Target, a MarR/EmrR-family DNA-binding transcriptional regulator from Caudoviricetes, possibly one domain of the full protein: MITITKPVFSDNAKKVLKHLQENQGKDETFKDIAKAVHLTDKATNCIITSSLVRKGYAVRELQPDGGTNFIRLTDEGMKVDPEITVTYTK
Starting binder, a 90-residue minibinder and the first baseline: STFKEDLNRAVANFDPSLDQDDIASQIMQIAEKNGFSENQALRVAKFFGTKYDRHLIDFLDEDLTKAEILLRVLKASVRDILRKFGGLAN

This is the structural model for those sequences.
């Protein structure tokens, strides 16, 4: 049996997730979040897509204007501990 | 340089200290450099995350170090990206 254990969230992904957990109900685009956590727009958008949305912790809520998306946590995203690890086993 | 060449260079320059989000951000930037729109580059980064996680399970091996496993995972993930998205590059 062999395993690899690693954090689920990178250091920067933890910053984004913690910010969203602390600011639930706030209407924020990915650019608003990037400013708040002091990351670039591109790094923040990548984290939201590949670490949060892909894993089911966040969704993009399209607004009626058809062009604005607010980032929302799912129920799982509200509850998840940013410090969890994952173990891959074979 | 081409999309394929840029991705292969990222594999050749593999840095085991980079976490998955850092690699995903590099891949997003490579896609944008090679003519992908922002939305398409985000889709490449999301696809990368999914394949990377799947390949971690597949490539666990008692005879390999963690760095060797991660390099094989990266190589396989890049191959998958080229298969799916290689025709969209300029």
């Amino acid at each position: 049996m062999i395993t690899i254990t690693k954090p689920v969230f990178s250091d920067n992904a933890k910053k984004v997730l913690k910010h969203l957990q602390e600011n639930q109900g706030k209407d924020e685009t990915f650019k608003d979040i990037a400013k708040a956590v002091h990351l670039t727009d591109k790094a923040t958008n990548c984290i939201i897509t590949s670490s949060l949305v892909r894993k089911g912790y966040a969704v993009r809520e399209l607004q009626p204007d058809g062009g604005t998306n607010f980032i929302r946590l799912t129920d799982e995203g509200m509850k998840v501990d940013p410090e969890i690890t994952v173990t891959y086993t074979k | 340089s081409t999309f394929k060449e840029d991705l292969n260079r990222a594999v050749a320059n593999f840095d085991p200290s980079l976490d998955q989000d850092d690699i995903a951000s590099q891949i997003m930037q490579i896609a944008e450099k090679n003519g992908f729109s922002e939305n398409q580059a985000l889709r490449v980064a999301k696809f990368f995350g999914t394949k990377y996680d799947r390949h971690l399970i597949d490539f666990l091996d008692e005879d390999l170090t963690k760095a060797e496993i991660l390099l094989r995972v990266l190589k396989a993930s890049v191959r998958d990206i080229l298969r799916k998205f290689g025709g969209l590059a300029n």

The site on the target combines two kinds of surface. One is helical, running from Lys42 through Asn45, Cys46 and Thr49 to Arg54. The other is made of strands, with Ile2, Ile4 and Lys6 on one side and Tyr88, Thr89 and Lys90 on the other. Ser10 sits in a loop nearby. Greasy side chains are therefore interspersed with positive charges.

The starting binder meets this surface mostly with its second and third helices, the loop after them, and the start of the fourth helix. Its Glu32 forms a salt bridge with the target's Lys42, and its Asp53 forms one with Arg54. Binder residues Leu56, Ile57 and Leu60 lie against Tyr88, while Ile69 reaches Ile4. All structures and binding effects described here are outputs of a structure prediction model; none has been measured in a laboratory. Each design below is compared with the baseline at that point, and a mutation is carried forward only when it improves on that baseline.

The first design carries E62P, and it comes out far behind the baseline in the prediction. Residue 62 is in the binder's loop before helix 4, where the original Glu62 rests against the target's Ile2. With proline there, the model no longer settles on a trustworthy placement of the binder, so no new contact can be read. Proline is unusually rigid, which may not suit this loop, but that is only an inference. The starting binder remains the baseline.

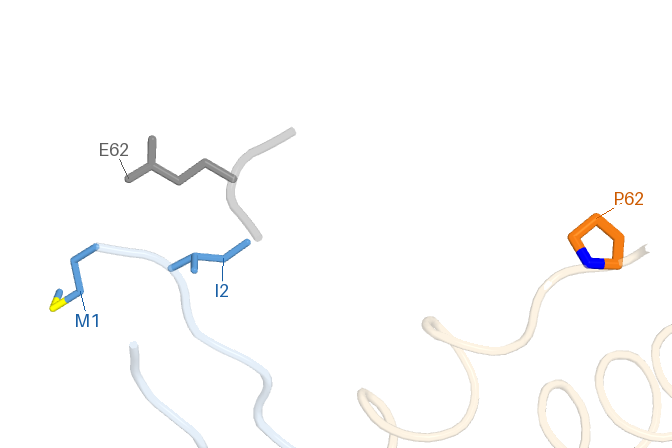
Close-up of E62P near target residues Met1 and Ile2, with the old side chain in gray, the new one in orange and the target in blue, the variant being laid onto the earlier design's pose. Each close-up shows one of several predicted models, with close polar atoms joined by dashes; the text counts only contacts that most of the models share.

Next door in the same loop, D61N is computed to be neutral: the modelled interaction is about as strong as before. Asp61 only grazes the target's Ile2, and Asn61 does the same. The mutation removes a negative charge while nearly preserving size, and a residue so lightly engaged probably has little influence either way. The baseline is unchanged.

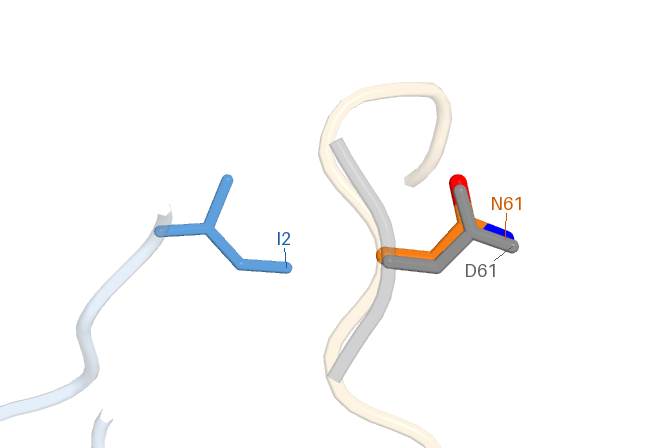
Close-up of D61N beside the target's Ile2.

E62W returns to the loop position that touches Ile2, and the result is a large predicted loss. Glu62 packs against that isoleucine in the baseline; with tryptophan, the predicted complex has no dependable arrangement. Tryptophan is far bulkier than glutamate, so crowding is a possible cause, though the missing pose prevents a check. The starting binder stays in place.

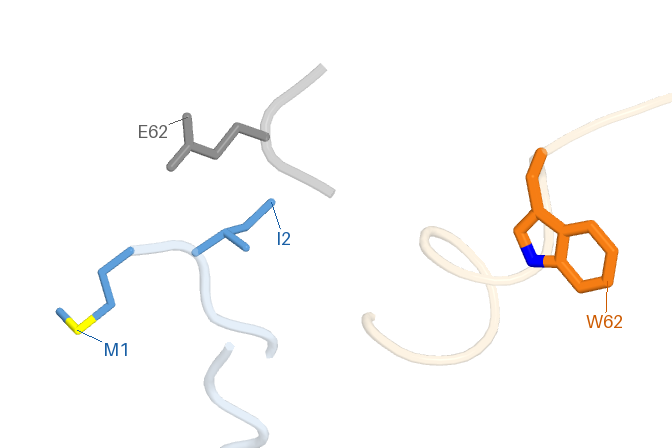
Close-up of E62W near target residues Met1 and Ile2, with the variant laid onto the earlier design's pose.

In helix 4, I69A makes the modelled interaction weaker, by a plain margin. Ile69 packs against the target's Ile4, one greasy side chain against another. Ala69 keeps no steady contact with the target, and the hydrogen bond between the binder's Asp53 and the target's Tyr88 also disappears from the model. The likely reason is size: alanine is too short to fill the space that isoleucine occupied. The design is not carried forward.

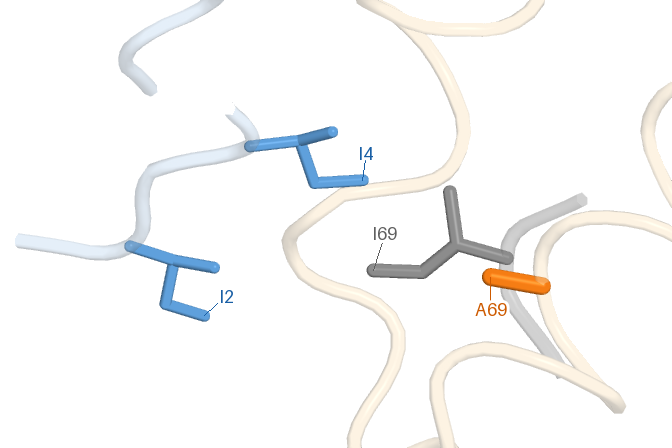
Close-up of I69A near target residues Ile2 and Ile4.

E62V puts a branched, greasy residue at the loop position facing Ile2, and it too is computed to be strongly unfavorable. On paper, valine against isoleucine looks like a sensible pairing. Yet the model gives no reliable pose, so whether the two ever meet is unknown. The old contact, Glu62 against Ile2, does not by itself explain so large a drop. The baseline still has glutamate here.

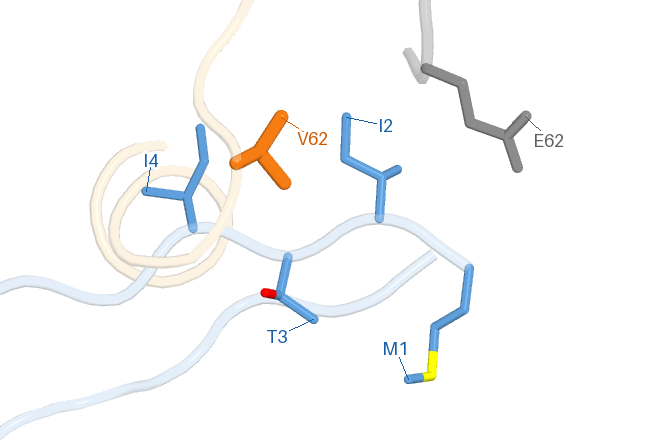
Close-up of E62V near target residues Met1, Ile2, Thr3 and Ile4, with the variant laid onto the earlier design's pose.

Q20H, in helix 2, falls far behind in the prediction. Gln20 makes a hydrogen bond to the target's Lys6. After the change the model cannot place the binder with confidence, and that bond can no longer be counted on. Histidine swaps a flexible amide for a ring, which may not reach the lysine in the same way. Gln20 is retained.

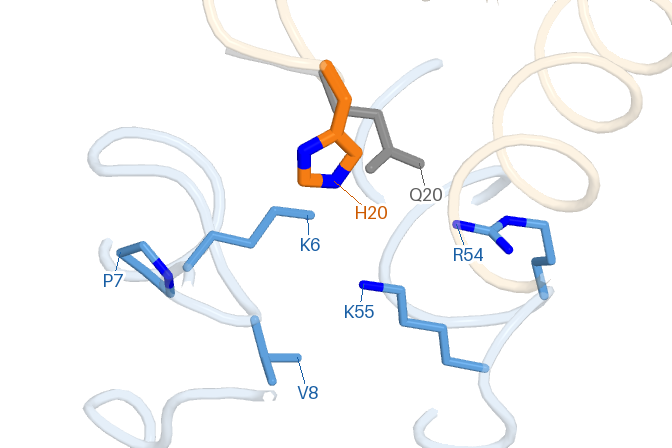
Close-up of Q20H near target residues Lys6, Pro7, Val8, Arg54 and Lys55, with the variant laid onto the earlier design's pose.

The next design pairs S25L in helix 2 with R72K in helix 4, and the modelled interaction gets much stronger. Ser25 just brushes the target's Cys46, whereas Leu25 packs against Lys42, Ala43 and Cys46. Residue 72 has no steady contact with the target as either arginine or lysine. The added greasy surface of leucine is the likelier source of the gain, but the two mutations are never tested apart, so the credit stays shared. Both are carried forward, and the binder with Leu25 and Lys72 becomes the baseline.

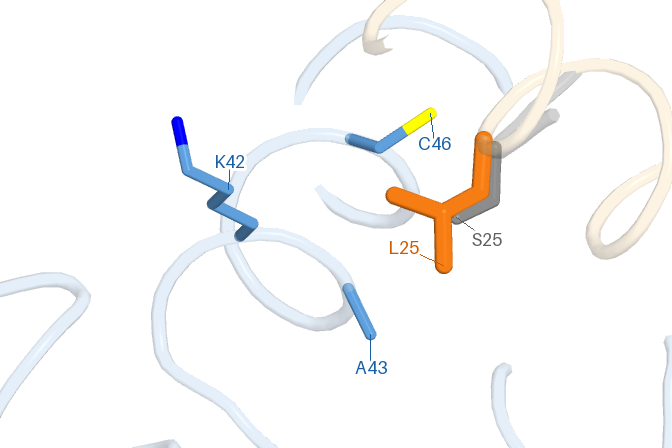
Close-up of S25L near target residues Lys42, Ala43 and Cys46.

Two glutamates arrive together in K46E, in helix 3, and L60E, in the following loop; the prediction puts this design level with the baseline. Glu46 still packs against the target's Thr49 and Arg54, as Lys46 does. Glu60, however, loses the contacts that Leu60 makes with Ile2, Ile4, Tyr88, Thr89 and Lys90. Meanwhile the backbones of the binder's Leu56, Ile57 and Phe59 gain hydrogen bonds to Lys90, while that of Asp58 gives its own up. These shifts may offset one another, but the separate effect of each mutation is unknown. Neither is kept.

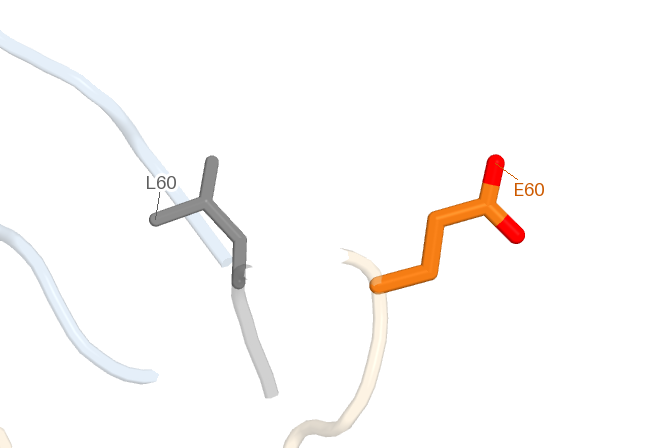
Close-up of L60E, with the old binder laid onto the new pose and no target residue close enough to be drawn.

E32F and L42K come as another pair, in helices 2 and 3, and the outcome is a large predicted loss. Glu32 forms the salt bridge with the target's Lys42, and Leu42 packs against Asn45 and Thr49. In the new design neither residue has a position that can be trusted. Phenylalanine cannot replace the negative charge facing Lys42, which plausibly contributes, but the pair does not show how much harm comes from either change. Glu32 and Leu42 both stay.

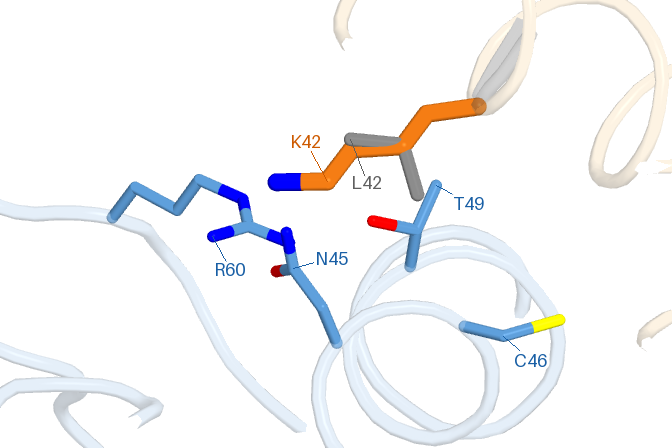
Close-up of L42K near target residues Asn45, Cys46, Thr49 and Arg60, with the variant laid onto the earlier design's pose.

G49F, in helix 3, is computed to be highly unfavorable. Gly49 has no side chain to offer, but its backbone hydrogen-bonds to the target's Arg54. Phe49 packs against Ser50 instead, and that backbone bond is gone. Other contacts go with it: the binder's Asp21 lets go of Ser10 and Ser51, and Leu25 no longer packs against Cys46. A large ring probably pushes the surfaces apart where glycine lets them come close. The glycine remains.

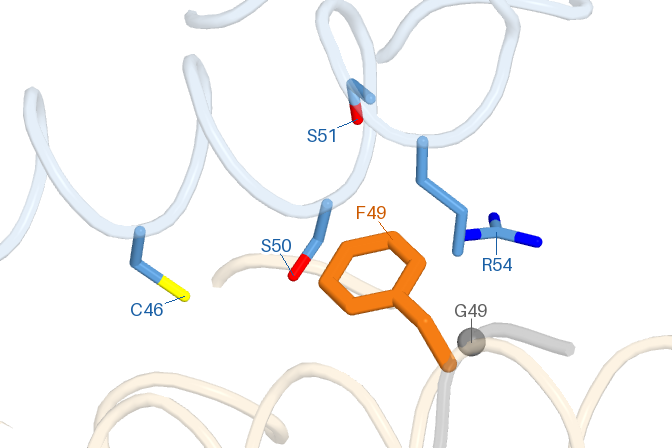
Close-up of G49F near target residues Cys46, Ser50, Ser51 and Arg54.

E62P is tried again, now on the baseline that carries Leu25 and Lys72, and this time it makes no real difference to the modelled interaction. Pro62 packs against the target's Ile2, just as Glu62 does. The same mutation on the starting binder gave no dependable pose, so its predicted effect depends on the rest of the binder. The contacts do not show why the newer background tolerates it. Having gained nothing, it is left out.

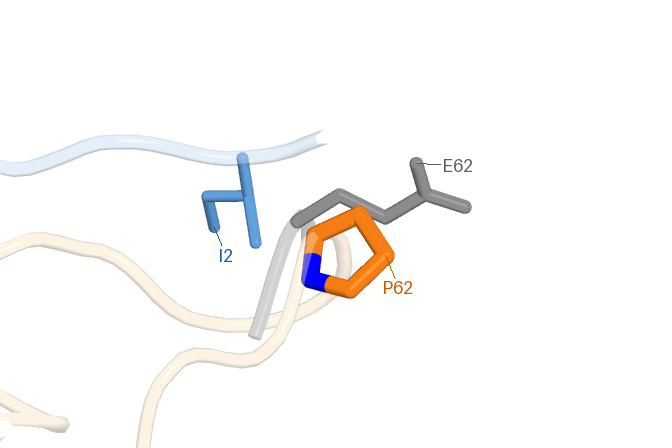
Close-up of E62P near the target's Ile2, in the binder carrying Leu25 and Lys72.

D58E, near the end of helix 3, also leaves the design level with the baseline in the prediction. Asp58 meets the target through its backbone, which hydrogen-bonds to Lys90, and Glu58 retains that bond. The mutation lengthens the side chain but keeps its negative charge, and since the contact is not made by the side chain, a small effect is unsurprising. Aspartate stays.

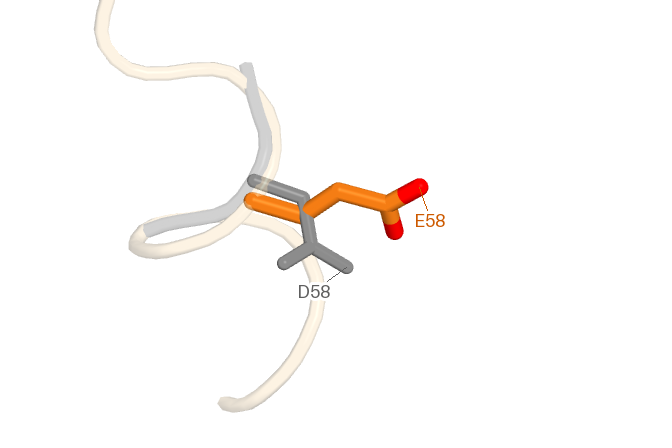
Close-up of D58E, with no target residue close enough to be drawn.

L42R, in helix 3, brings a large predicted loss. Leu42 packs against the target's Asn45 and Thr49. Arg42 still packs against Asn45 and even adds a hydrogen bond to Thr49, yet it also places its positive charge close to the target's Arg60. Repulsion between like charges is a reasonable explanation, and one that the new hydrogen bond evidently does not outweigh in the model. Leucine is kept.

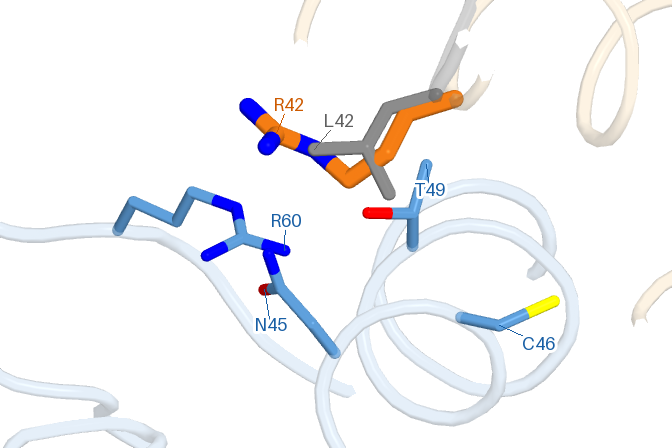
Close-up of L42R near target residues Asn45, Cys46, Thr49 and Arg60.

With E38R, at the start of helix 3, the design drops far behind the baseline in the prediction. Glu38 hydrogen-bonds to the target's Asn45. Once arginine takes its place, the model has no firm answer for how the two proteins meet. The mutation turns a negative side chain into a positive one on a surface that already carries several positive charges, which may be part of the problem. Glu38 is retained.

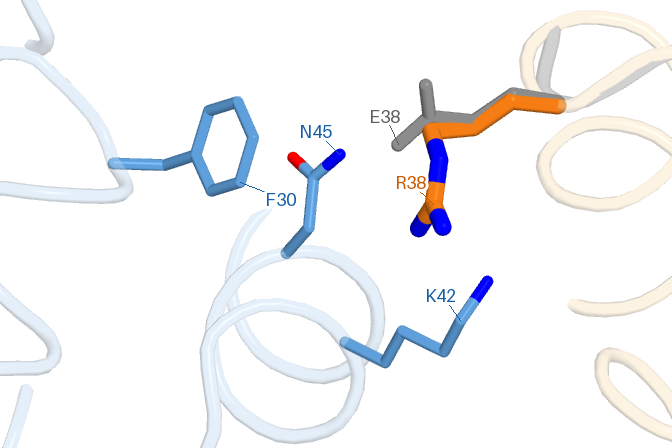
Close-up of E38R near target residues Phe30, Lys42 and Asn45, with the variant laid onto the earlier design's pose.

K46Y, in the middle of helix 3, is computed to be favorable, a plain gain over the baseline. Both the old lysine and the new tyrosine pack against the target's Thr49 and Arg54, so the list of contacts does not change. What differs is their character: an aromatic ring can lie against an arginine side chain, and it adds no positive charge beside one. That may account for the improvement. The mutation is carried forward, and the baseline now has Leu25, Tyr46 and Lys72.

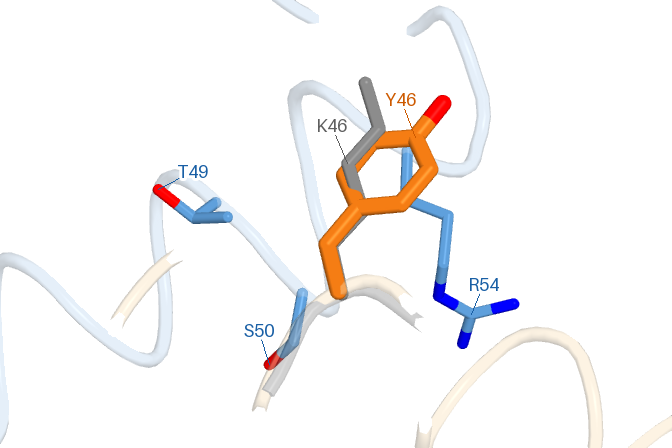
Close-up of K46Y near target residues Thr49, Ser50 and Arg54.

N8R and A10V, both in helix 1, are made together on that baseline, and the modelled interaction becomes far weaker. Neither Asn8 nor Ala10 has a steady contact with the target, and the new design has no well-defined pose. Nothing at the interface explains the loss, and the two mutations cannot be separated. Both original residues stay.

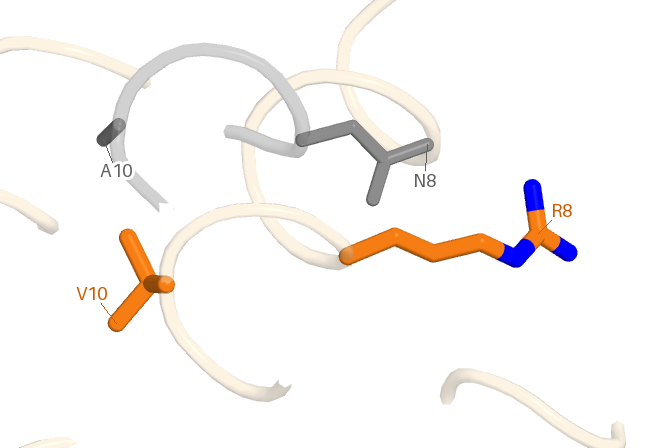
Close-up of N8R and A10V, with no target residue close enough to be drawn.

The overall best is therefore the binder with S25L, K46Y and R72K, predicted to bind much more strongly than the starting design: STFKEDLNRAVANFDPSLDQDDIALQIMQIAEKNGFSENQALRVAYFFGTKYDRHLIDFLDEDLTKAEILLKVLKASVRDILRKFGGLAN

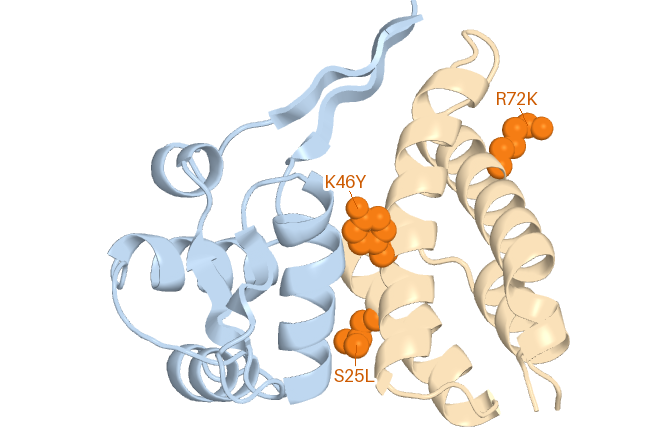
The whole final complex, with the target in pale blue, the binder in pale orange and the side chains that differ from the start shown as orange spheres.

For the helical part of this target, the predictions favor a greasy side chain at binder position 25, over Lys42, Ala43 and Cys46, though that gain arrived together with R72K. At position 46, beside Thr49 and Arg54, they favor an aromatic residue over lysine. Position 42 appears to want an uncharged, greasy residue: arginine there fares badly near the target's Arg60, and lysine fares badly too, though only in company with E32F. Position 49 is best left as glycine, which keeps the surfaces close.

Polar partners matter as well. The predictions favor keeping Gln20 for Lys6 and Glu38 for Asn45. Glu32, opposite Lys42, also looks worth keeping, with the caution that it was changed only alongside Leu42. Asp53 pairs with Arg54 in the final model but was never varied itself.

Along the strands, position 69 needs enough greasy bulk to reach Ile4, and alanine falls short. Leu60 covers Ile4, Tyr88, Thr89 and Lys90, yet losing those contacts in a paired change cost nothing overall, so its importance remains open. Positions 58 and 61 tolerate the conservative changes tried. Position 62 is harder to read: tryptophan and valine did badly on the starting binder, while proline did badly there and was neutral later, so a neutral mutation is worth retesting when the background changes.

What to avoid, as far as the predictions go, is added positive charge near Arg60 or Asn45, bulk at position 49, and the assumption that residues away from the target, such as those in helix 1, can be changed freely.